# Variants of an antibody Fv against a Peptoniphilus cupin domain protein

The target is a cupin domain protein from Peptoniphilus.

Target sequence: MNFFEYRKESGVELEETIYENGYIKIIRIVSSGETTDFMESSMNEHVFLIQGKARITFENDKEIEMSAGDYILIEKNTRHRVSYTSSEPHCLWHCIYEKV

Starting Fv, numbered sequentially along each chain: VH: EVQLVESGGGLVQPGGSLRLSCAASGFNLSNHIMNWVRQAPGKGLEWVGEIGVALSPGTTHYAESVKGRFTISRDDSKNSLYLQMNSLKTEDTAVYYCARLYDWIPPRGSPNDNKAPWGQGTTVTVSS VL: DIVMTQTPLSLSVTPGQPASISCKSSQSLELGGGLLLLNWVLQKPGQSPQRLIYEGSNRDSGVPDRFSGSGSGTDFTLKISRVEAEDVGVYYCMQILELPTFGQGTKLEIK

In silico complex, binder last:
Amino acid sequence: MNFFEYRKESGVELEETIYENGYIKIIRIVSSGETTDFMESSMNEHVFLIQGKARITFENDKEIEMSAGDYILIEKNTRHRVSYTSSEPHCLWHCIYEKV
Amino acid sequence: EVQLVESGGGLVQPGGSLRLSCAASGFNLSNHIMNWVRQAPGKGLEWVGEIGVALSPGTTHYAESVKGRFTISRDDSKNSLYLQMNSLKTEDTAVYYCARLYDWIPPRGSPNDNKAPWGQGTTVTVSS
Amino acid sequence: DIVMTQTPLSLSVTPGQPASISCKSSQSLELGGGLLLLNWVLQKPGQSPQRLIYEGSNRDSGVPDRFSGSGSGTDFTLKISRVEAEDVGVYYCMQILELPTFGQGTKLEIK
Repeated sequence: MNFFEYRKESGVELEETIYENGYIKIIRIVSSGETTDFMESSMNEHVFLIQGKARITFENDKEIEMSAGDYILIEKNTRHRVSYTSSEPHCLWHCIYEKV
Repeated sequence: EVQLVESGGGLVQPGGSLRLSCAASGFNLSNHIMNWVRQAPGKGLEWVGEIGVALSPGTTHYAESVKGRFTISRDDSKNSLYLQMNSLKTEDTAVYYCARLYDWIPPRGSPNDNKAPWGQGTTVTVSS
Repeated sequence: DIVMTQTPLSLSVTPGQPASISCKSSQSLELGGGLLLLNWVLQKPGQSPQRLIYEGSNRDSGVPDRFSGSGSGTDFTLKISRVEAEDVGVYYCMQILELPTFGQGTKLEIK
């Protein structure tokens, strides 16, 4: 597959699983202005921003700005939200979830 | 509500073929590895095989007992899973379940995404 | 292929008494952080299988707290603190570290 080829509907994030097994899941996400509520997971999340600009807000009000090419590890049980995603260009994300 | 419903079971002679279907509702089949599991009369559960997610469509694995005879496929436009069974043997007589065996709780998922659903099963009888 | 061995294969219990089912794997099912890739599945009479316990010790939604799972490495246990009539069925352990495999099943009956 080509990660830059996708079909995004306005107002709805595209979320597609690329691979999974019993302990790893790899997804791509395409966002364009969408944000999330606070969330957390029992898994580590490796977050790659391939295109666009975004902001992640943590429970302690710490914020991380991300640009294309940036990577962050969000360790398990860490509450966070996506608080900004660019629309021109769309944000292209690759996320790897691993059970630990 | 997350559901899996199997169909297509029946009576077939040894050497025959049969195609089972599994219709999914309440979740997007394309994002999950799907499995077939069978249970012979009075016996335990036996894994039959799996098919990868829609974006990895060539990824299939089979138990040695069915390799080369059974083929798993998916039609994501119908949210459906299939099991094509060829060269059937009396040992293939069983109830066949489709199931989601991997238990994922993604941050964006609903509580229903970690259900690990099983279908109700469909019966295949291979007999002369 | 990971072999899963259950003991006992059959268990007859007086209502209100405890029950314990053992499962042993041919390889460790424990990830580096201690997480167990081991599930328990219950098949009640005349029903399809349903997941009961995931990741070794986590109860699925709607599973009573009299059920508990534990273990490490290659040794796992499912306990029922007070068996009730509705607990009758066949209990399977299964692993998801590799291509899934099941134990032989343990049939629980009320005597």

Every structure and outcome described here comes from prediction rather than from measurement.

## 1. Heavy I33T

The predicted verdict on heavy I33T is improved binding. In CDR-H1, isoleucine rests against target E20, a strand residue, and hydrogen-bonds to it through its own backbone. Threonine keeps that bond and trades the packing for a second, from its hydroxyl to the E20 backbone, which probably suits an exposed strand better. Heavy W104 also gains contact with target E20, and light L31 and L35 with target V100. This variant becomes the parent.

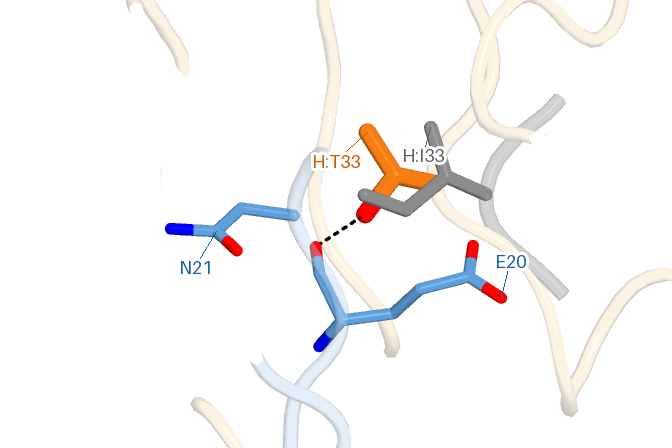
Heavy I33T beside target E20 and N21, with the old side chain gray, the new one orange and target residues blue. Dashes in these pictures mark polar contacts in a single prediction; a bond that most other predictions lack is treated as absent in the text.

## 2. Heavy Y102H

When heavy Y102H is introduced, the modelled complex is weaker. The CDR-H3 tyrosine covers target E20, N21 and G22, where a strand runs into a loop. Histidine reaches only the latter two, and heavy W104 loses contact with target Y97. The smaller, more polar ring appears to cover this turn less well, and tyrosine stays.

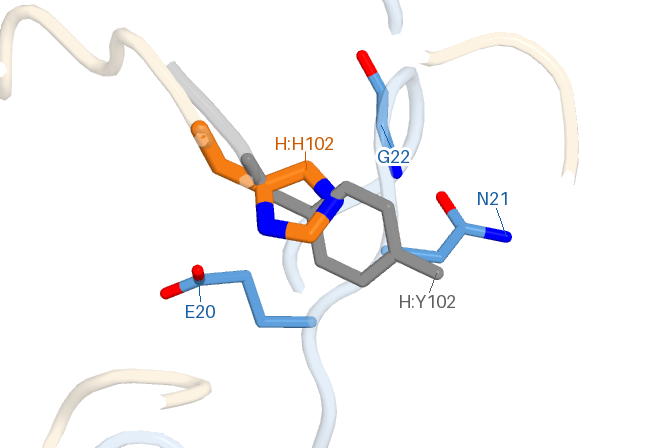
Heavy Y102H with target E20, N21 and G22.

## 3. Heavy D103T and light L37T

Predicted affinity following heavy D103T and light L37T turns out lower. In CDR-H3, threonine preserves the backbone hydrogen bond to target K99 but cannot form aspartate's salt bridge. In CDR-L1, threonine gives up leucine's packing against target Y23. Heavy W104 gains a hydrogen bond to target E20. Lost nonpolar contact may contribute to the decline, but the pair does not separate the two effects, and neither mutation is kept.

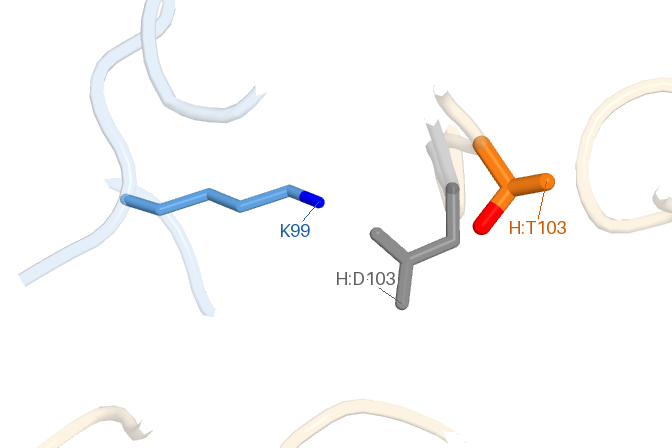
Heavy D103T with target K99.

## 4. Light L37Y

The computed verdict on light L37Y is greatly reduced binding. Leucine touches only target Y23, whereas tyrosine also reaches G22 and K99 and hydrogen-bonds to the K99 backbone. However, light L31 loses target K99 and V100, and light I96 loses target G22. The bulky ring seems to make its contacts at its neighbours' expense.

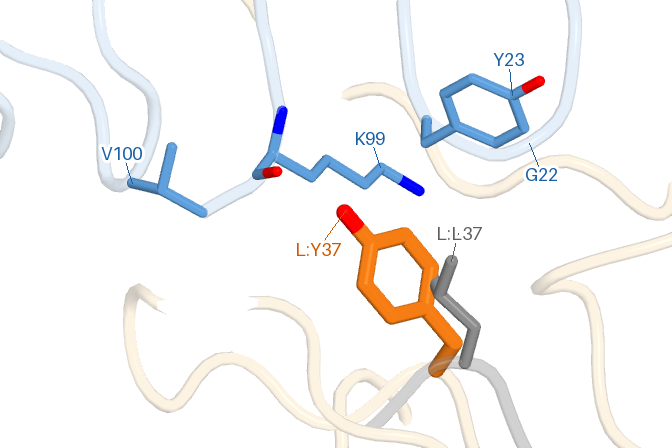
Light L37Y with target G22, Y23, K99 and V100.

## 5. Heavy H32N and light G33W

When heavy H32N and light G33W are introduced, the predicted complex is much weaker. Heavy position 32, in CDR-H1, only grazes the target with either residue. The tryptophan in CDR-L1 lies against target V100, which glycine merely brushed, but light L35 loses its backbone bond to that valine. Light L31 shifts from target K99 and V100 to Y23, and heavy N31 picks up target E16. Replacing a flexible glycine may distort CDR-L1, although neither mutation is tested alone.

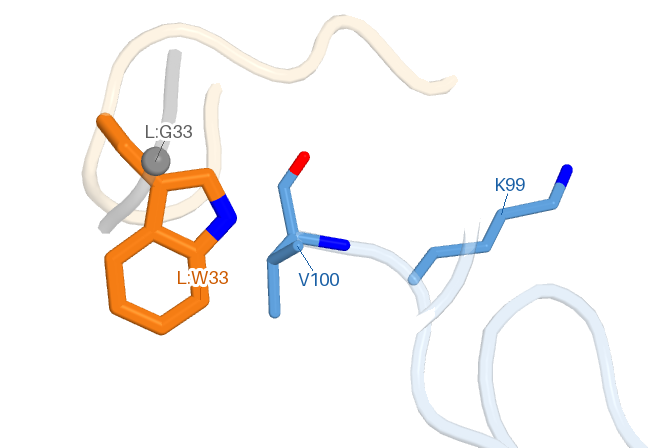
Light G33W with target K99 and V100.

## 6. Heavy W104F

Expected affinity following heavy W104F is essentially unchanged. The CDR-H3 tryptophan sits among target Y23, I24, K25, M43, Y97 and K99, and phenylalanine retains all of these. It gives up contact with target E20 and a hydrogen bond to the target N21 backbone, which suggests that aromatic packing matters more here than the indole's bond. The parent keeps tryptophan.

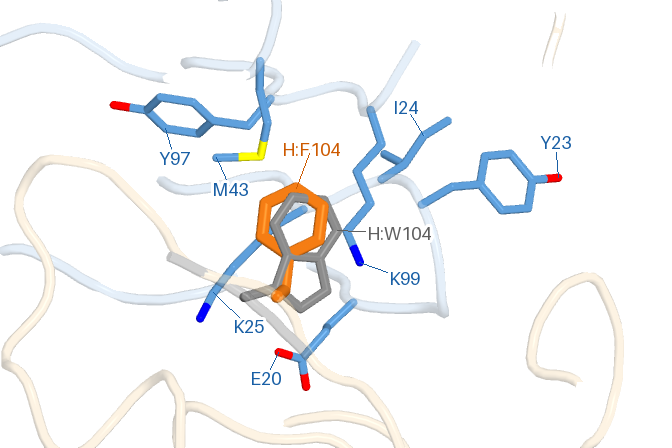
Heavy W104F with target E20, Y23, I24, K25, M43, Y97 and K99.

## 7. Heavy W104K and heavy P107K

The modelled verdict on heavy W104K with heavy P107K is sharply reduced binding. In the parent's CDR-H3, tryptophan fills its broad site and proline lies against target S41 and Y97. The variant cannot be placed reliably, so its contacts are unknown. Losing both rings while bringing positive charge near target K25 and K99 is a plausible cause.

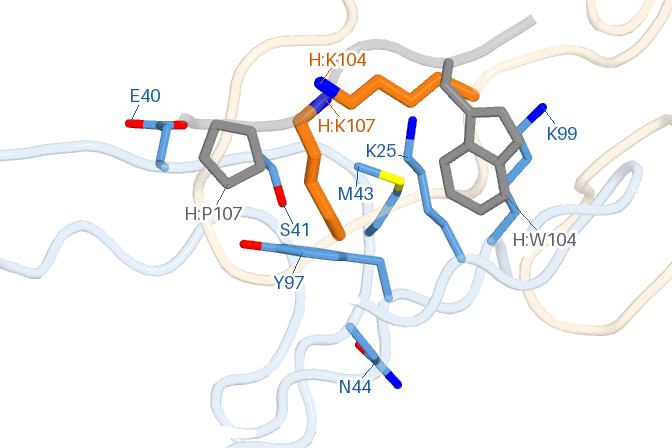
Heavy W104K and P107K, laid onto the parent's pose, with target K25, S41, M43, Y97 and K99.

## 8. Light L37D

When light L37D is introduced, the computed complex is weaker. Aspartate exchanges leucine's contact with target Y23 for a salt bridge to target K99. Meanwhile heavy D103 loses its backbone bond to that lysine, and light L31 and L35 let go of target V100. The new charge pair apparently does not repay the lost packing and hydrogen bonds.

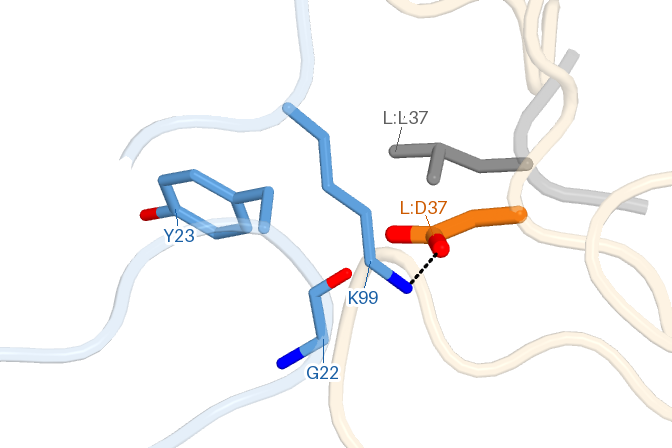
Light L37D with target G22, Y23 and K99.

## 9. Heavy D103S

Predicted affinity following heavy D103S turns out higher. Serine drops the salt bridge to target K99 but keeps the backbone bond, and light E55, already paired with that lysine, now packs against it too. Heavy D113 gains a salt bridge to target K25, and heavy W104 moves its hydrogen bond from target N21 to E20. A small neutral residue may let CDR-H3 settle more favorably. This variant becomes the parent.

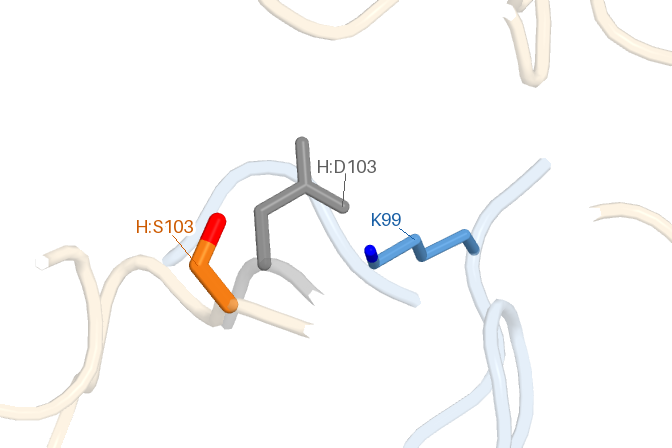
Heavy D103S with target K99.

## 10. Heavy Y102S

The predicted verdict on heavy Y102S is severely reduced binding. The ring that spans target E20, N21 and G22 is gone, and no dependable arrangement of the complex emerges. Taken with the milder loss for histidine, this suggests that the turn needs a large aromatic surface over it.

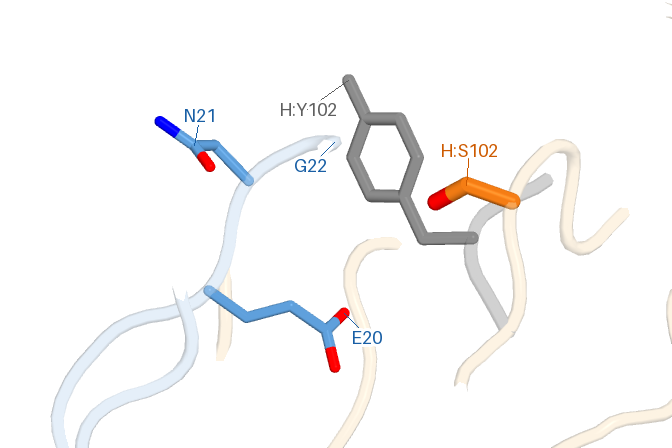
Heavy Y102S with target E20, N21 and G22.

## 11. Heavy S56N

When heavy S56N is introduced, the modelled complex is about as tight as before. The CDR-H2 serine hydrogen-bonds to the backbone of target I18, while asparagine only skims I18 and Y19. That bond therefore appears dispensable, although serine remains in the parent.

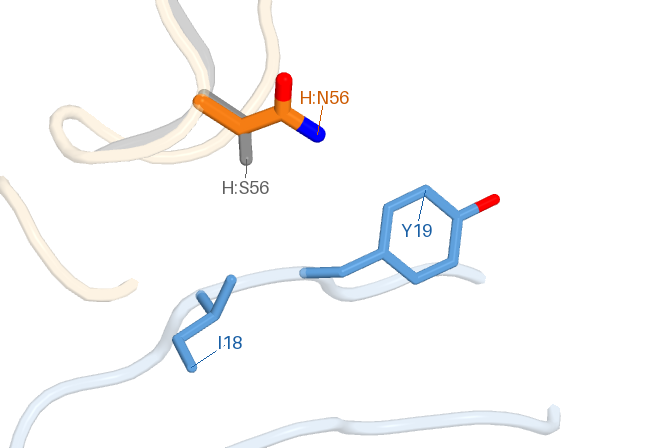
Heavy S56N with target I18 and Y19.

## 12. Heavy L55G

Computed affinity following heavy L55G is lower. Leucine extends from CDR-H2 to lie against target M1 and E16, whereas glycine has only faint contact with target M1 and I18. The likely cost is lost nonpolar packing, perhaps compounded by a more mobile loop.

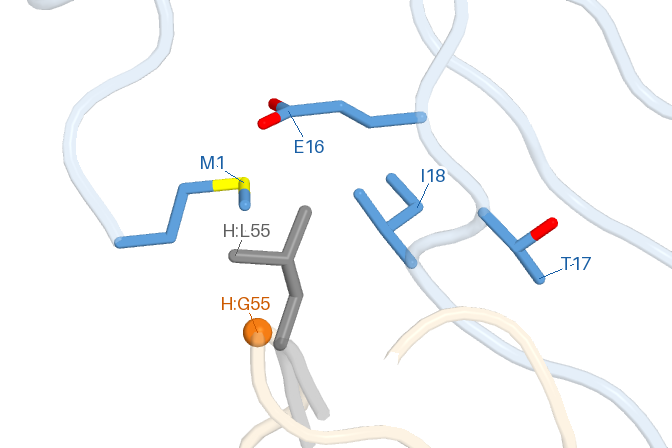
Heavy L55G with target M1, E16, T17 and I18.

## 13. Heavy N31L and heavy W104Y

The computed verdict on heavy N31L with heavy W104Y is greatly reduced binding. The CDR-H1 asparagine hydrogen-bonds to the backbone of target T17, which a leucine side chain cannot do. Tyrosine remains aromatic but brings a hydroxyl into the tryptophan's site. The variant has no trustworthy pose, and either mutation or both could be responsible.

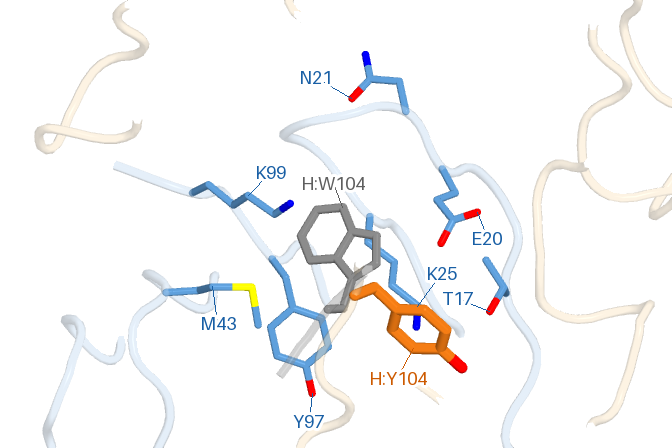
Heavy W104Y, laid onto the parent's pose, with target T17, E20, N21, K25, M43, Y97 and K99.

## 14. Heavy W104I and heavy G109N

When heavy W104I and heavy G109N are introduced, the predicted complex is far weaker. Isoleucine lacks the flat face that tryptophan presents to the target, and asparagine may restrict CDR-H3 where glycine passes close to target E15. Both explanations are tentative, since the mutations come together and the variant's position on the target is uncertain.

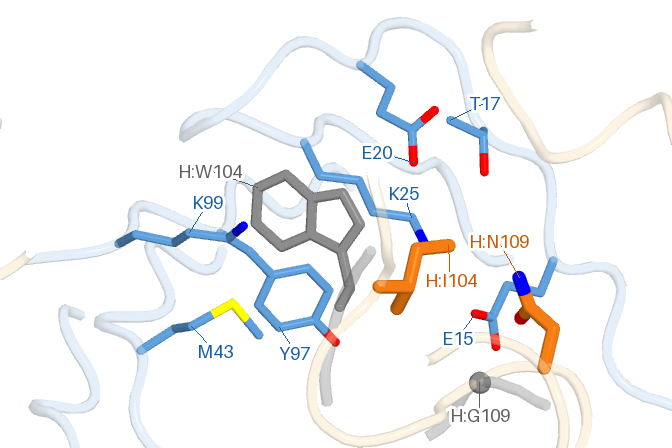
Heavy W104I and G109N, laid onto the parent's pose, with target E15, E20, K25, M43, Y97 and K99.

## 15. Heavy H32Q and heavy P107L

Expected affinity following heavy H32Q and heavy P107L is much lower. Glutamine, like histidine, hardly meets target E20. Proline contacts target M39, S41 and Y97, whereas leucine keeps Y97 and turns toward K25 and M43, both partners of heavy W104. That tryptophan loses its hydrogen bond to target E20, heavy Y102 its packing there, and light G33 its backbone bond to target V100. Leucine may crowd the aromatic site, though a contribution from glutamine cannot be excluded.

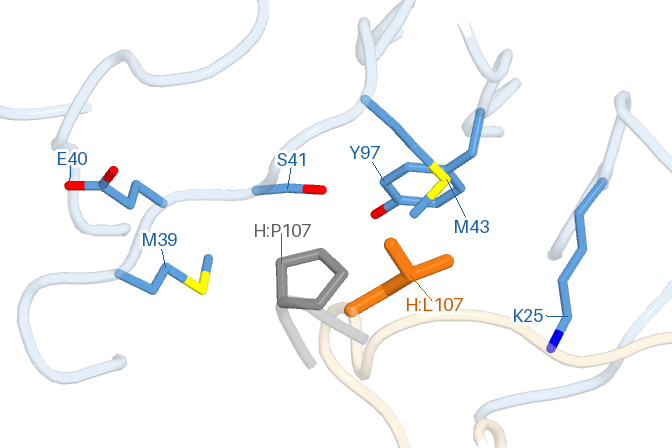
Heavy P107L with target K25, M39, E40, S41, M43 and Y97.

## 16. Heavy W104H

The modelled verdict on heavy W104H is sharply reduced binding. Tryptophan hydrogen-bonds to target E20 and lies against Y23, I24, K25, M43 and K99; with histidine, the complex has no reliable geometry. Since phenylalanine is tolerated in an earlier parent, the site seems to require a sizeable hydrophobic ring, for which a small polar one is no substitute.

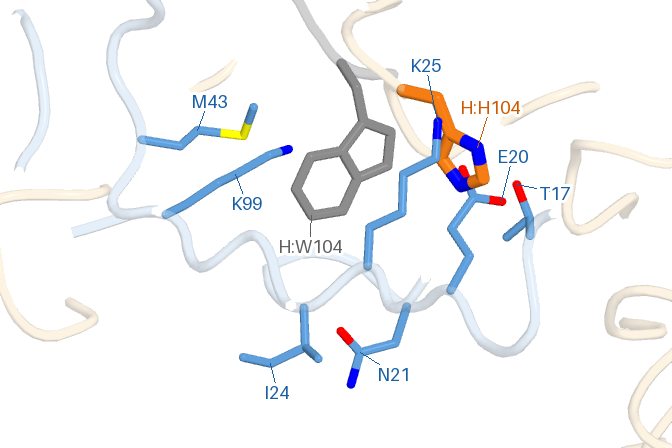
Heavy W104H, laid onto the parent's pose, with target E20, N21, I24, K25, M43 and K99.

## 17. Heavy V53T and light L36S

When heavy V53T and light L36S are introduced, the computed complex is tighter. In CDR-H2, threonine preserves valine's packing against target T17 and I18 and adds hydrogen bonds to both backbones. Light position 36, in CDR-L1, makes no lasting contact before or after. Heavy R108 gains a salt bridge to target E15, light L31 meets target Y23, and heavy T33 replaces heavy W104 in packing against target E20. The threonine hydroxyl offers the more direct explanation, but its effect is not isolated. Both mutations pass into the parent.

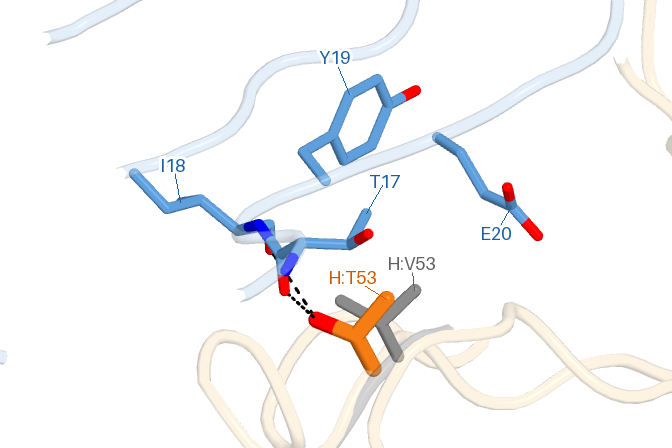
Heavy V53T with target T17, I18, Y19 and E20.

## 18. Light E55K

Predicted affinity following light E55K turns out far lower. The CDR-L2 glutamate lies against target K99 and forms a salt bridge with it, whereas lysine makes no stable contact. Light L31 also loses target K99 and V100, and heavy T33 its packing against target E20. The charge reversal probably turns attraction into repulsion, and glutamate stays.

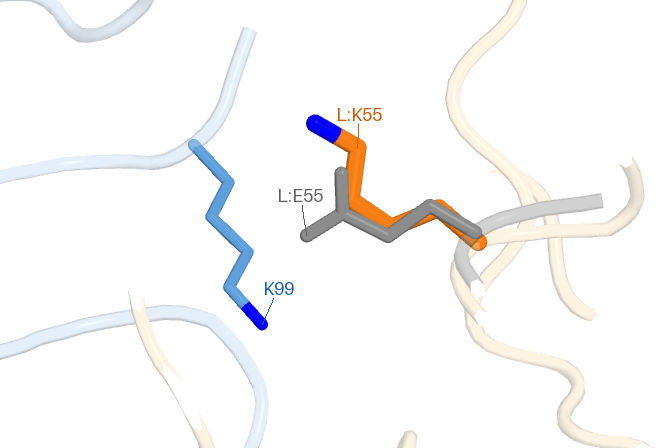
Light E55K with target K99.

## The final design and the target's preferences

The best design is variant 17, which carries heavy I33T, V53T and D103S together with light L36S. It is predicted to bind far better than the starting Fv.

Final Fv: VH: EVQLVESGGGLVQPGGSLRLSCAASGFNLSNHTMNWVRQAPGKGLEWVGEIGTALSPGTTHYAESVKGRFTISRDDSKNSLYLQMNSLKTEDTAVYYCARLYSWIPPRGSPNDNKAPWGQGTTVTVSS VL: DIVMTQTPLSLSVTPGQPASISCKSSQSLELGGGLSLLNWVLQKPGQSPQRLIYEGSNRDSGVPDRFSGSGSGTDFTLKISRVEAEDVGVYYCMQILELPTFGQGTKLEIK

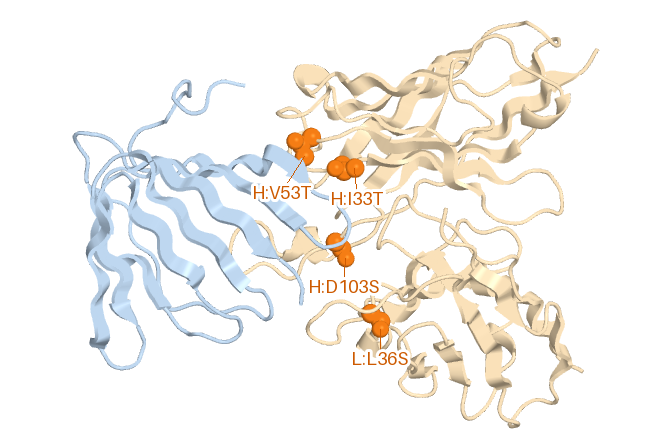
The whole final complex, with the target pale blue, the binder pale orange and side chains that differ from the start as orange spheres.

Along the target strand from T17 to E20, the predictions favor compact polar side chains that hydrogen-bond to the backbone: threonine at heavy 33, probably threonine at heavy 53, and possibly asparagine at heavy 31. Beside them, heavy 55 does better with leucine than with glycine, while heavy 56 accepts serine or asparagine.

Around target N21 to K25, they favor large aromatic residues, with tyrosine at heavy 102 and tryptophan or phenylalanine at heavy 104. Leucine suits light 37, against target Y23, better than a bulky or acidic residue. Target K99 is best met by an acid at light 55 and a small neutral serine at heavy 103.

The predictions argue against shrinking the aromatic residues to histidine or serine, placing positive charge near target K99, and adding contacts that disturb the hold of CDR-L1 on target V100. Proline at heavy 107 and glycine at heavy 109 and light 33 also seem safest retained, although that evidence comes only from paired mutations.